# Reading the interface of a minibinder and a DUF86 protein

The starting design is a 63-residue helical minibinder that sits against its target, a DUF86 domain-containing protein from Actinomycetota, mainly through helices 1 and 3. Every structure and binding outcome here is a prediction from a modelled interface, not a measurement.

Target: MTRSRVDERLLFLAATLAEMADLCARGRAVYDSDIAVARACQFGVIRLAADLERLGDDWLSAHPEVPLRLIKGMRNRIAHNYWLVDDDIVWSVVETHAPELHRQLSPEIEAARQRLDGGTTATP

Starting design: PPTVVAAYAKDVFLSKGSPTPAEVIRFAIKHRGDEPIDDIVELLGNLFDDDDLAEIRSALERQ

Predicted starting complex, target first:
């Protein structure tokens, strides 16, 4: 996979993480009372799993800090056994795990953004 | 219905982050009692992918 393709996929991941931060800001009480918010959080997990998988095995092997097993497990639960979804675990992904992943990847996401912008801060 | 093993795994997750299969297996060896392995594995699907679930199932079946 080319560097430019990885960089573009990192920006998709960053967008998902930013949207999940907006959902987190709504608070757990809104998650519990507004089914549209709960479904948006669940779909955020599905997007997060897809975004991470699209980065590829080489990237994922280089990032063992990514909680891929958790995110894939929850994605599979939401997609295939939705009646067993645990809202406390979904909310913890939204409130804790997604923000932590965002912070850990922030330098790499920023570098990807700069490379795609034609490297205004970098020289050949 | 919840199992003691699945409740432990959820507790670890909410307090310190994703439990490992080894942590869950170690707890289950000591505390599962007669809880059905199928019920445990079903509930653990909120926390583990299919590969990890298979590892946990295999380990518990060997006990």
């Amino acid at each position: 996979m080319t560097r430019s393709r990885v960089d573009e996929r990192l920006l998709f991941l960053a967008a998902t993480l930013a949207e999940m931060a907006d959902l987190c800001a709504r608070g757990r009480a809104v998650y519990d009372s507004d089914i549209a918010v709960a479904r948006a959080c669940q779909f955020g997990v599905i997007r997060l799993a897809a975004d991470l998988e699209r980065l590829g095995d080489d990237w994922l092997s280089a990032h063992p800090e990514v909680p891929l097993r958790l995110i894939k497990g929850m994605r599979n639960r939401i997609a295939h056994n939705y009646w067993l979804v645990d809202d406390d675990i979904v909310w913890s992904v939204v409130e804790t795990h997604a923000p932590e992943l965002h912070r850990q990847l922030s330098p790499e996401i920023e570098a990807a953004r700069q490379r795609l912008d034609g490297g205004t801060t970098a020289t050949p | 219905p919840p199992t003691v093993v699945a409740a432990y795994a959820k507790d670890v997750f909410l307090s310190k982050g994703s439990p490992t299969p080894a942590e869950v297996i170690r707890f289950a060896i000591k505390h599962r009692g007669d809880e059905p392995i199928d019920d445990i594995v079903e509930l653990l699907g909120n926390l583990f992918d299919d590969d990890d679930l298979a590892e946990i199932r295999s380990a518990l079946e060997r006990q």

On binder helix 1, K10 forms salt bridges with target D86 and D88, while F13 lies against target L70 and I89. On helix 3, N46 hydrogen-bonds to the backbone of target loop residues L84 and D86. On helix 4, D52 pairs with target R69.

Each round changes the baseline, the best design so far.

## Round 1: L14->R

Problem: Binder L14, on helix 1, rests against target D88. What is the likely effect of L14->R?

Solution: Likely a loss in binding. The variant has no reliable pose, so contacts cannot explain why a positive charge fails beside an aspartate.

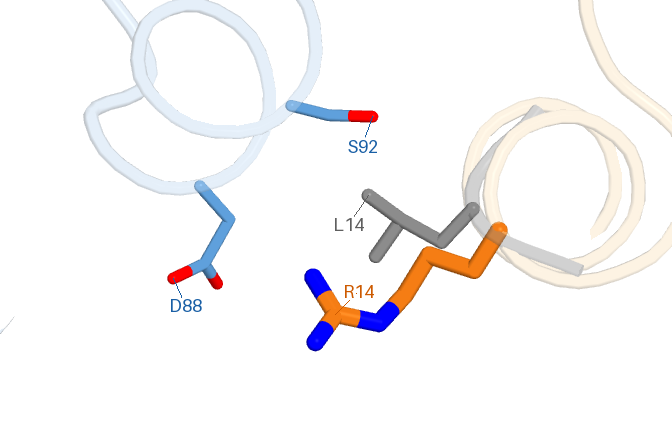
L14->R overlaid on the earlier pose near target D88 and S92, with the old side chain gray, the new one orange and target residues blue. Each close-up shows one of several predicted models, with close polar atoms joined by dashes; the text follows the consensus of the predictions, so the two can differ.

## Round 2: L14->F

Problem: Binder L14 touches only target D88. How does L14->F stack up against the baseline?

Solution: Ahead of it in predicted binding. The ring keeps target D88 and reaches I89 and S92, probably covering more surface, although binder K10 loses its packing against target D86 and I89. This becomes the baseline.

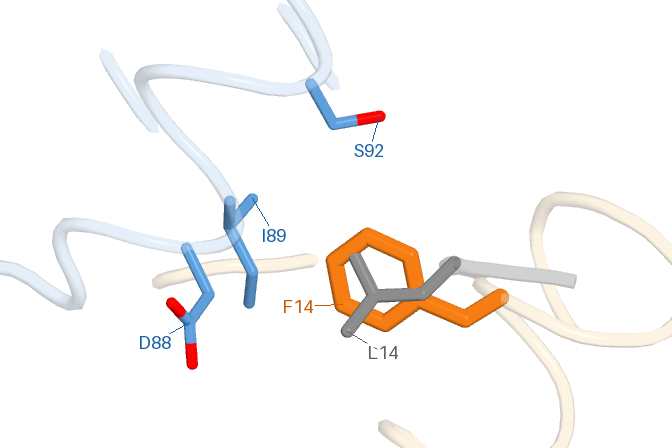
L14->F beside target D88, I89 and S92.

## Round 3: P19->D/N46->Q

Problem: Binder loop residue P19 has no consistent contact. N46 lies against target M74, D86 and I89 while bonding to the loop backbone. Would P19->D/N46->Q make a stronger or weaker binder?

Solution: Far weaker, by prediction, with no dependable pose. The longer glutamine may misplace the hydrogen-bonding amide, but either change could be responsible.

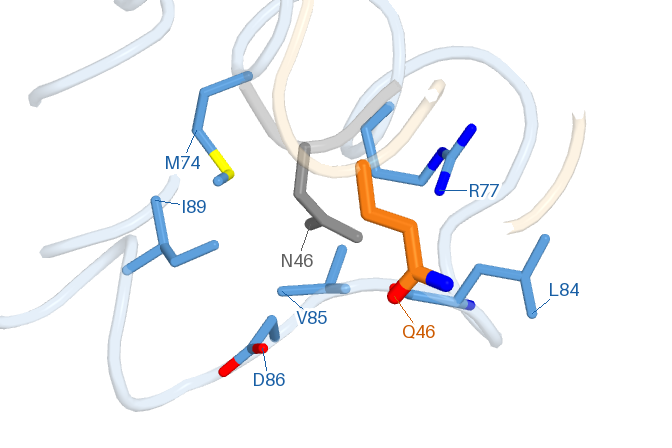
N46->Q overlaid on the earlier pose near target M74, L84, D86 and I89.

## Round 4: F13->V/F14->T

Problem: On binder helix 1, F13 contacts target L70, I89, S92 and H97, and F14 contacts target D88, I89 and S92. Imagine F13->V/F14->T. How would affinity compare?

Solution: Predicted affinity is higher, and both changes carry forward. V13 touches target L70 and makes a backbone hydrogen bond to H97, while T14 only grazes the target. Binder K10 regains its packing, and K16 reaches target T96. Smaller side chains may let the helix settle better.

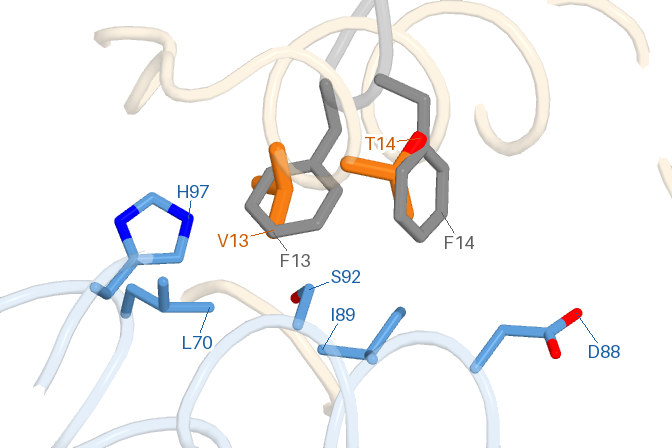
F13->V/F14->T beside target L70, D88, I89, S92 and H97.

## Round 5: V13->F

Problem: Binder V13 meets target L70 and H97. Does V13->F reduce binding?

Solution: Yes, it reduces predicted binding. Phenylalanine touches target L70, I89, S92, V93 and H97, with backbone hydrogen bonds to S92 and H97. The broader contact does not explain the loss, but this single change shows that valine is preferred alongside binder T14.

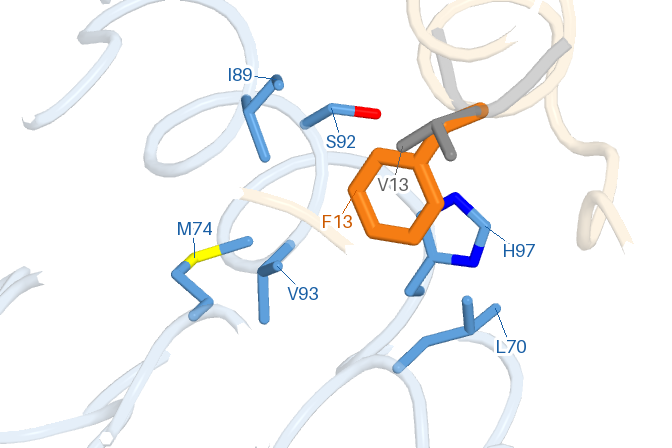
V13->F among target L70, I89, S92, V93 and H97.

## Round 6: K16->N/N46->P

Problem: Binder loop residue K16 touches target T96, and N46 bonds to target L84 and D86. Does K16->N/N46->P bind more tightly or more loosely?

Solution: Much more loosely in the model, with no clear pose. Proline lacks the side-chain amide and may distort helix 3, though its effect is not isolated.

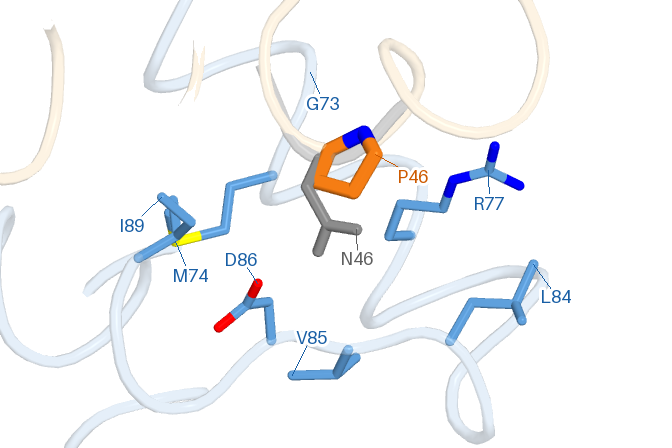
N46->P near target M74, L84, D86 and I89.

## Round 7: L47->E

Problem: Binder L47, on helix 3, leans on target I89. What is the likely effect of L47->E?

Solution: Likely a large loss in binding. No reliable pose emerges, but placing a charge against hydrophobic isoleucine is probably costly.

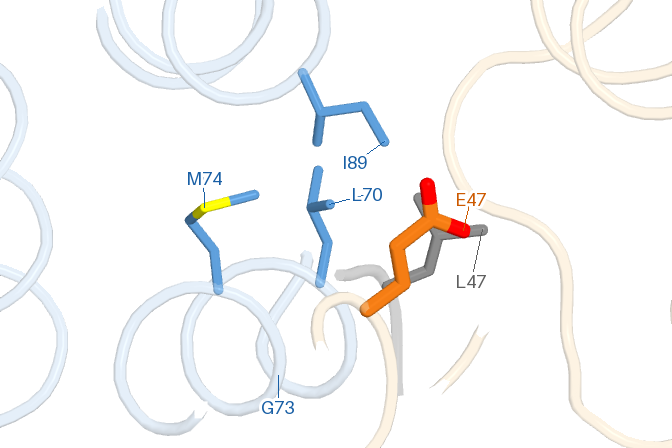
L47->E overlaid on the earlier pose near target L70, M74 and I89.

## Round 8: K16->P/N46->Q

Problem: Binder K16 contacts target T96, while N46 holds the target's loop backbone. How does K16->P/N46->Q stack up against the baseline?

Solution: Far behind in predicted binding, and its placement is uncertain. Sharing glutamine with round 3 casts suspicion on binder position 46, although proline could also strain the binder's loop.

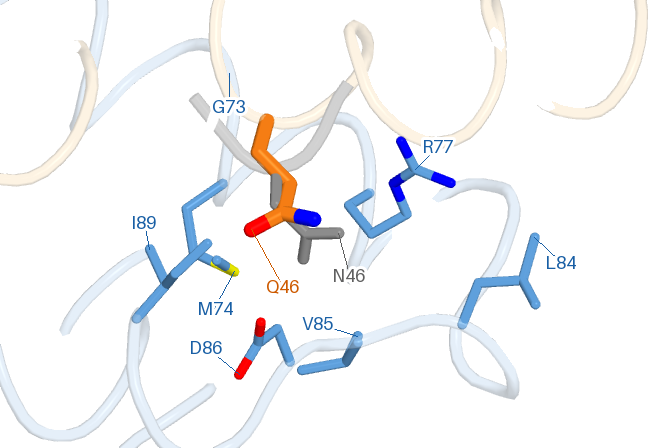
N46->Q near target M74, L84, D86 and I89.

## Round 9: P19->W

Problem: Binder P19 now brushes target R69. Would P19->W make a stronger or weaker binder?

Solution: Much weaker, by prediction, without a trustworthy pose. Since proline makes so little contact, its rigid ring may serve mainly to shape the binder's loop.

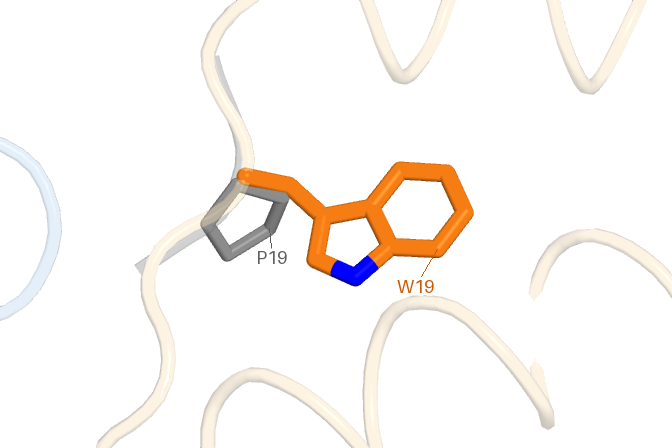
P19->W overlaid on the earlier pose, with no target residue near enough to draw.

## Round 10: V13->F/L43->D

Problem: Binder V13 meets target L70 and H97, and L43, on helix 3, skims target R77. Imagine V13->F/L43->D. How would affinity compare?

Solution: Computed affinity is lower. F13 repeats its round 5 contacts, and D43 only skims target R77, forming no salt bridge. Binder P21 and F48 lose target R69, while P19 and F48 gain target L70. Phenylalanine alone already lost ground, so the aspartate's share is unclear.

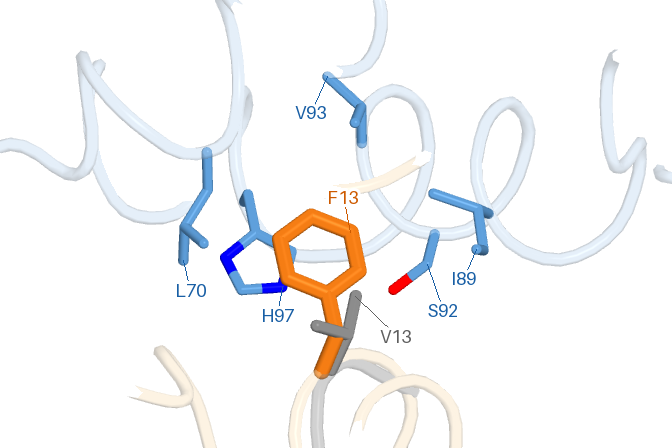
V13->F beside target L70, I89, S92, V93 and H97.

## Round 11: P2->M/T14->L

Problem: Binder P2, in the N-terminal loop, has no lasting contact, and T14 grazes target D88 and S92. Does P2->M/T14->L reduce binding?

Solution: No, it increases predicted binding, and both changes enter the baseline. L14 rests against target D88, and binder V13 adds a backbone hydrogen bond to target S92. M2 finds no steady partner, making leucine the likelier, though unproven, contributor.

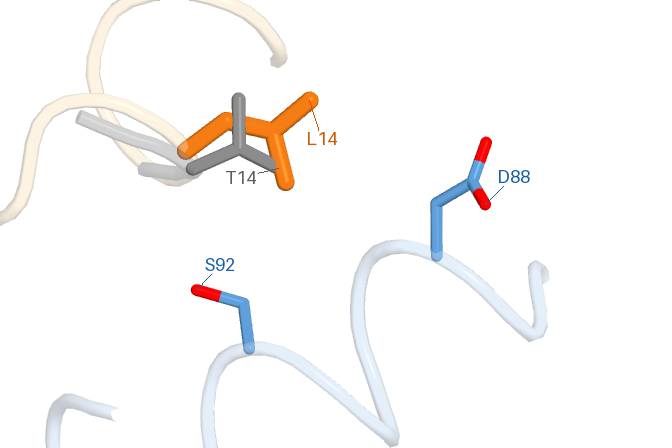
T14->L beside target D88 and S92.

## Round 12: N46->R

Problem: Binder N46 fits against target M74, D86 and I89 and bonds to the loop backbone. Does N46->R bind more tightly or more loosely?

Solution: Far more loosely in the model, with no settled pose. This single change shows the position's sensitivity; arginine is probably too long for the site.

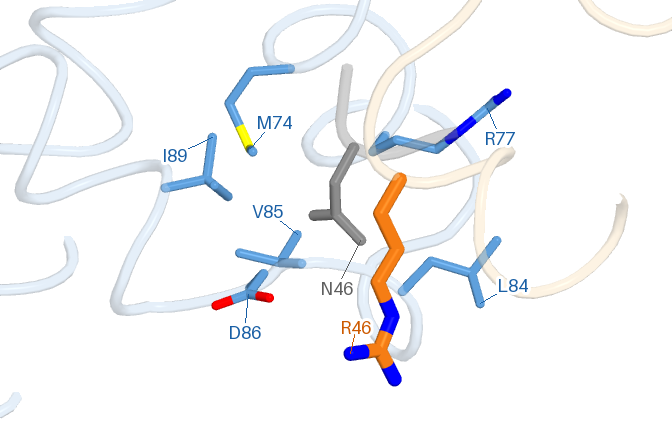
N46->R near target M74, R77, L84, D86 and I89.

## Round 13: P19->S/F48->Y

Problem: Binder loop residues P19 and F48 both touch target R69, the proline only faintly. What is the likely effect of P19->S/F48->Y?

Solution: Likely a large loss in binding. Both replacements keep those contacts, and binder D49 gains packing against target K72. However, binder V13 loses its backbone hydrogen bonds and K16 leaves target T96. A looser loop may unsettle helix 1, but neither change is isolated.

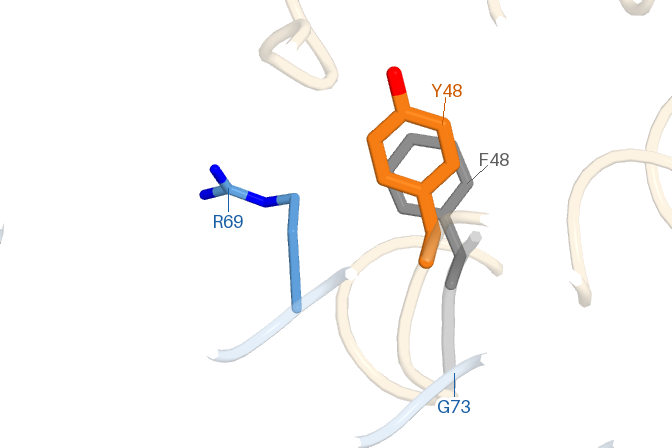
F48->Y beside target R69 and G73.

## Round 14: P19->V

Problem: Binder P19 lightly contacts target R69. How does P19->V stack up against the baseline?

Solution: Behind it in predicted binding. Valine has no consistent contact, binder V13 loses its backbone hydrogen bonds, and K10 leaves target I89. Binder L14 reaches that isoleucine instead, and G17 makes a backbone hydrogen bond to target H97. These shifts suggest that proline helps position helix 1.

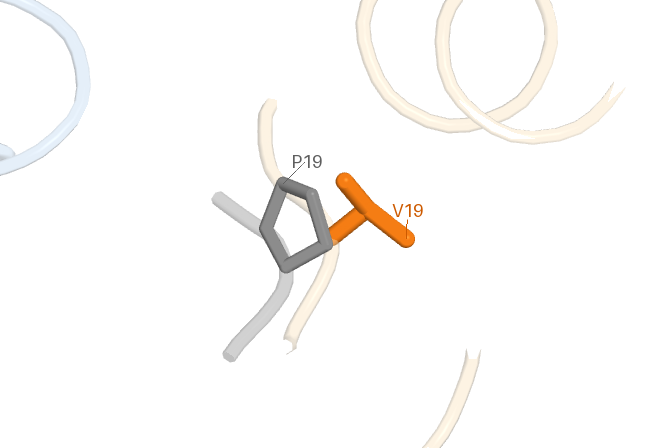
P19->V, with no target residue close enough to show.

## Round 15: P19->D/N46->Q

Problem: Binder P19 brushes target R69, and N46 bonds to target L84 and D86. On this baseline, would P19->D/N46->Q be stronger or weaker?

Solution: Far weaker, by prediction, and again without a reliable pose. Both positions have now proved sensitive alone, so both changes may contribute.

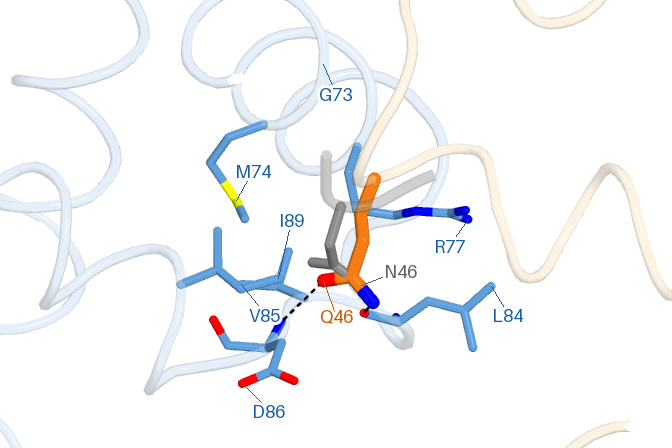
N46->Q among target M74, R77, L84, D86 and I89.

## Round 16: N46->D

Problem: Binder N46 hydrogen-bonds to the backbone of target L84 and D86. Imagine only N46->D. How would affinity compare?

Solution: Predicted affinity is much lower. Aspartate still touches target M74 and I89 and bonds to D86, adding a salt bridge with R77 and a backbone-to-backbone bond with M74. But the bond to target L84 disappears, probably because a carboxylate cannot donate a hydrogen bond. Negative charge near target D86 may also hurt.

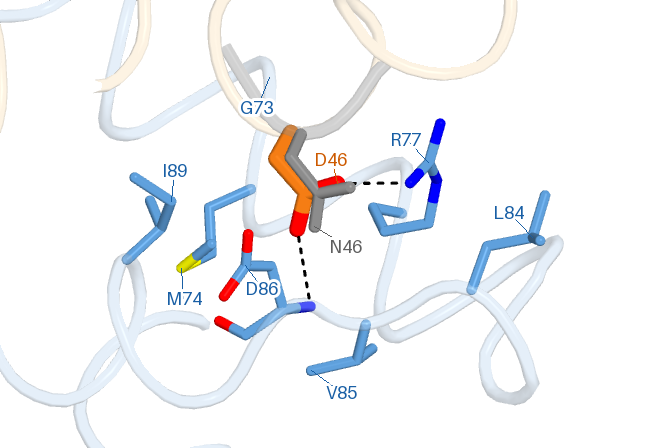
N46->D beside target M74, R77, L84, D86 and I89.

## Round 17: L14->T/G45->W

Problem: Binder L14 rests against target D88, and G45, on helix 3, just reaches target G73 and R77. Does L14->T/G45->W reduce binding?

Solution: Yes, predicted binding falls sharply, leaving no dependable pose. Tryptophan may crowd the interface, while threonine may give up leucine's packing; their effects cannot be separated.

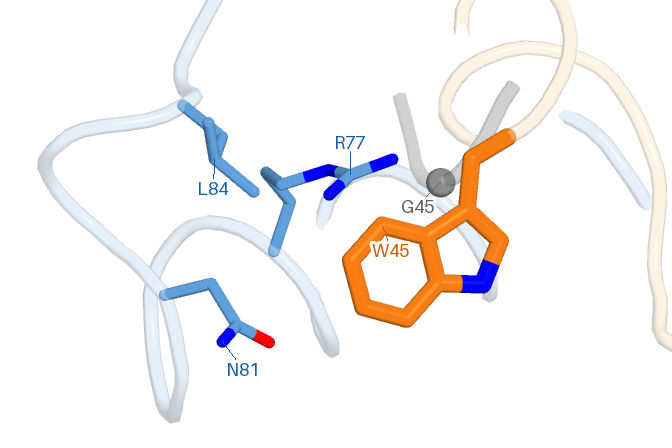
G45->W near target R77, N81 and L84.

## What this target wants from a binder

The best design comes from round 11. It differs from the start by P2->M/F13->V and is predicted to bind far better, with a confidently modelled interface.

Final design: PMTVVAAYAKDVVLSKGSPTPAEVIRFAIKHRGDEPIDDIVELLGNLFDDDDLAEIRSALERQ

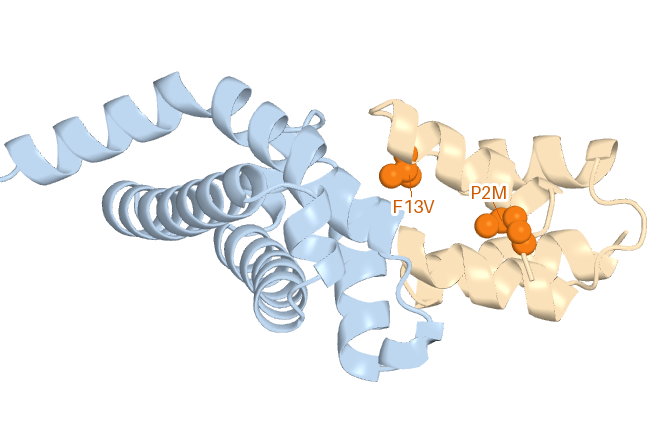
The final complex, with the target pale blue, the binder pale orange and the side chains from P2->M/F13->V as orange spheres.

On binder helix 3, the predictions favor asparagine at 46, a short, neutral amide that bonds to the target's loop backbone, and hydrophobic L47 against target I89. On helix 1, they favor compact valine at 13 against target L70, accompanied by leucine at 14. They also favor proline at binder position 19, probably for loop shape.

Salt bridges complete the modelled interface, though none was tested directly: binder K10 with target D86 and D88, binder D49 with target K72, and binder D52 with target R69.

In the binder, the predictions argue against replacing N46 or P19, and against glutamate at 47, arginine at 14, phenylalanine at 13 and possibly bulk at 45. Extra contacts alone do not guarantee better predicted binding.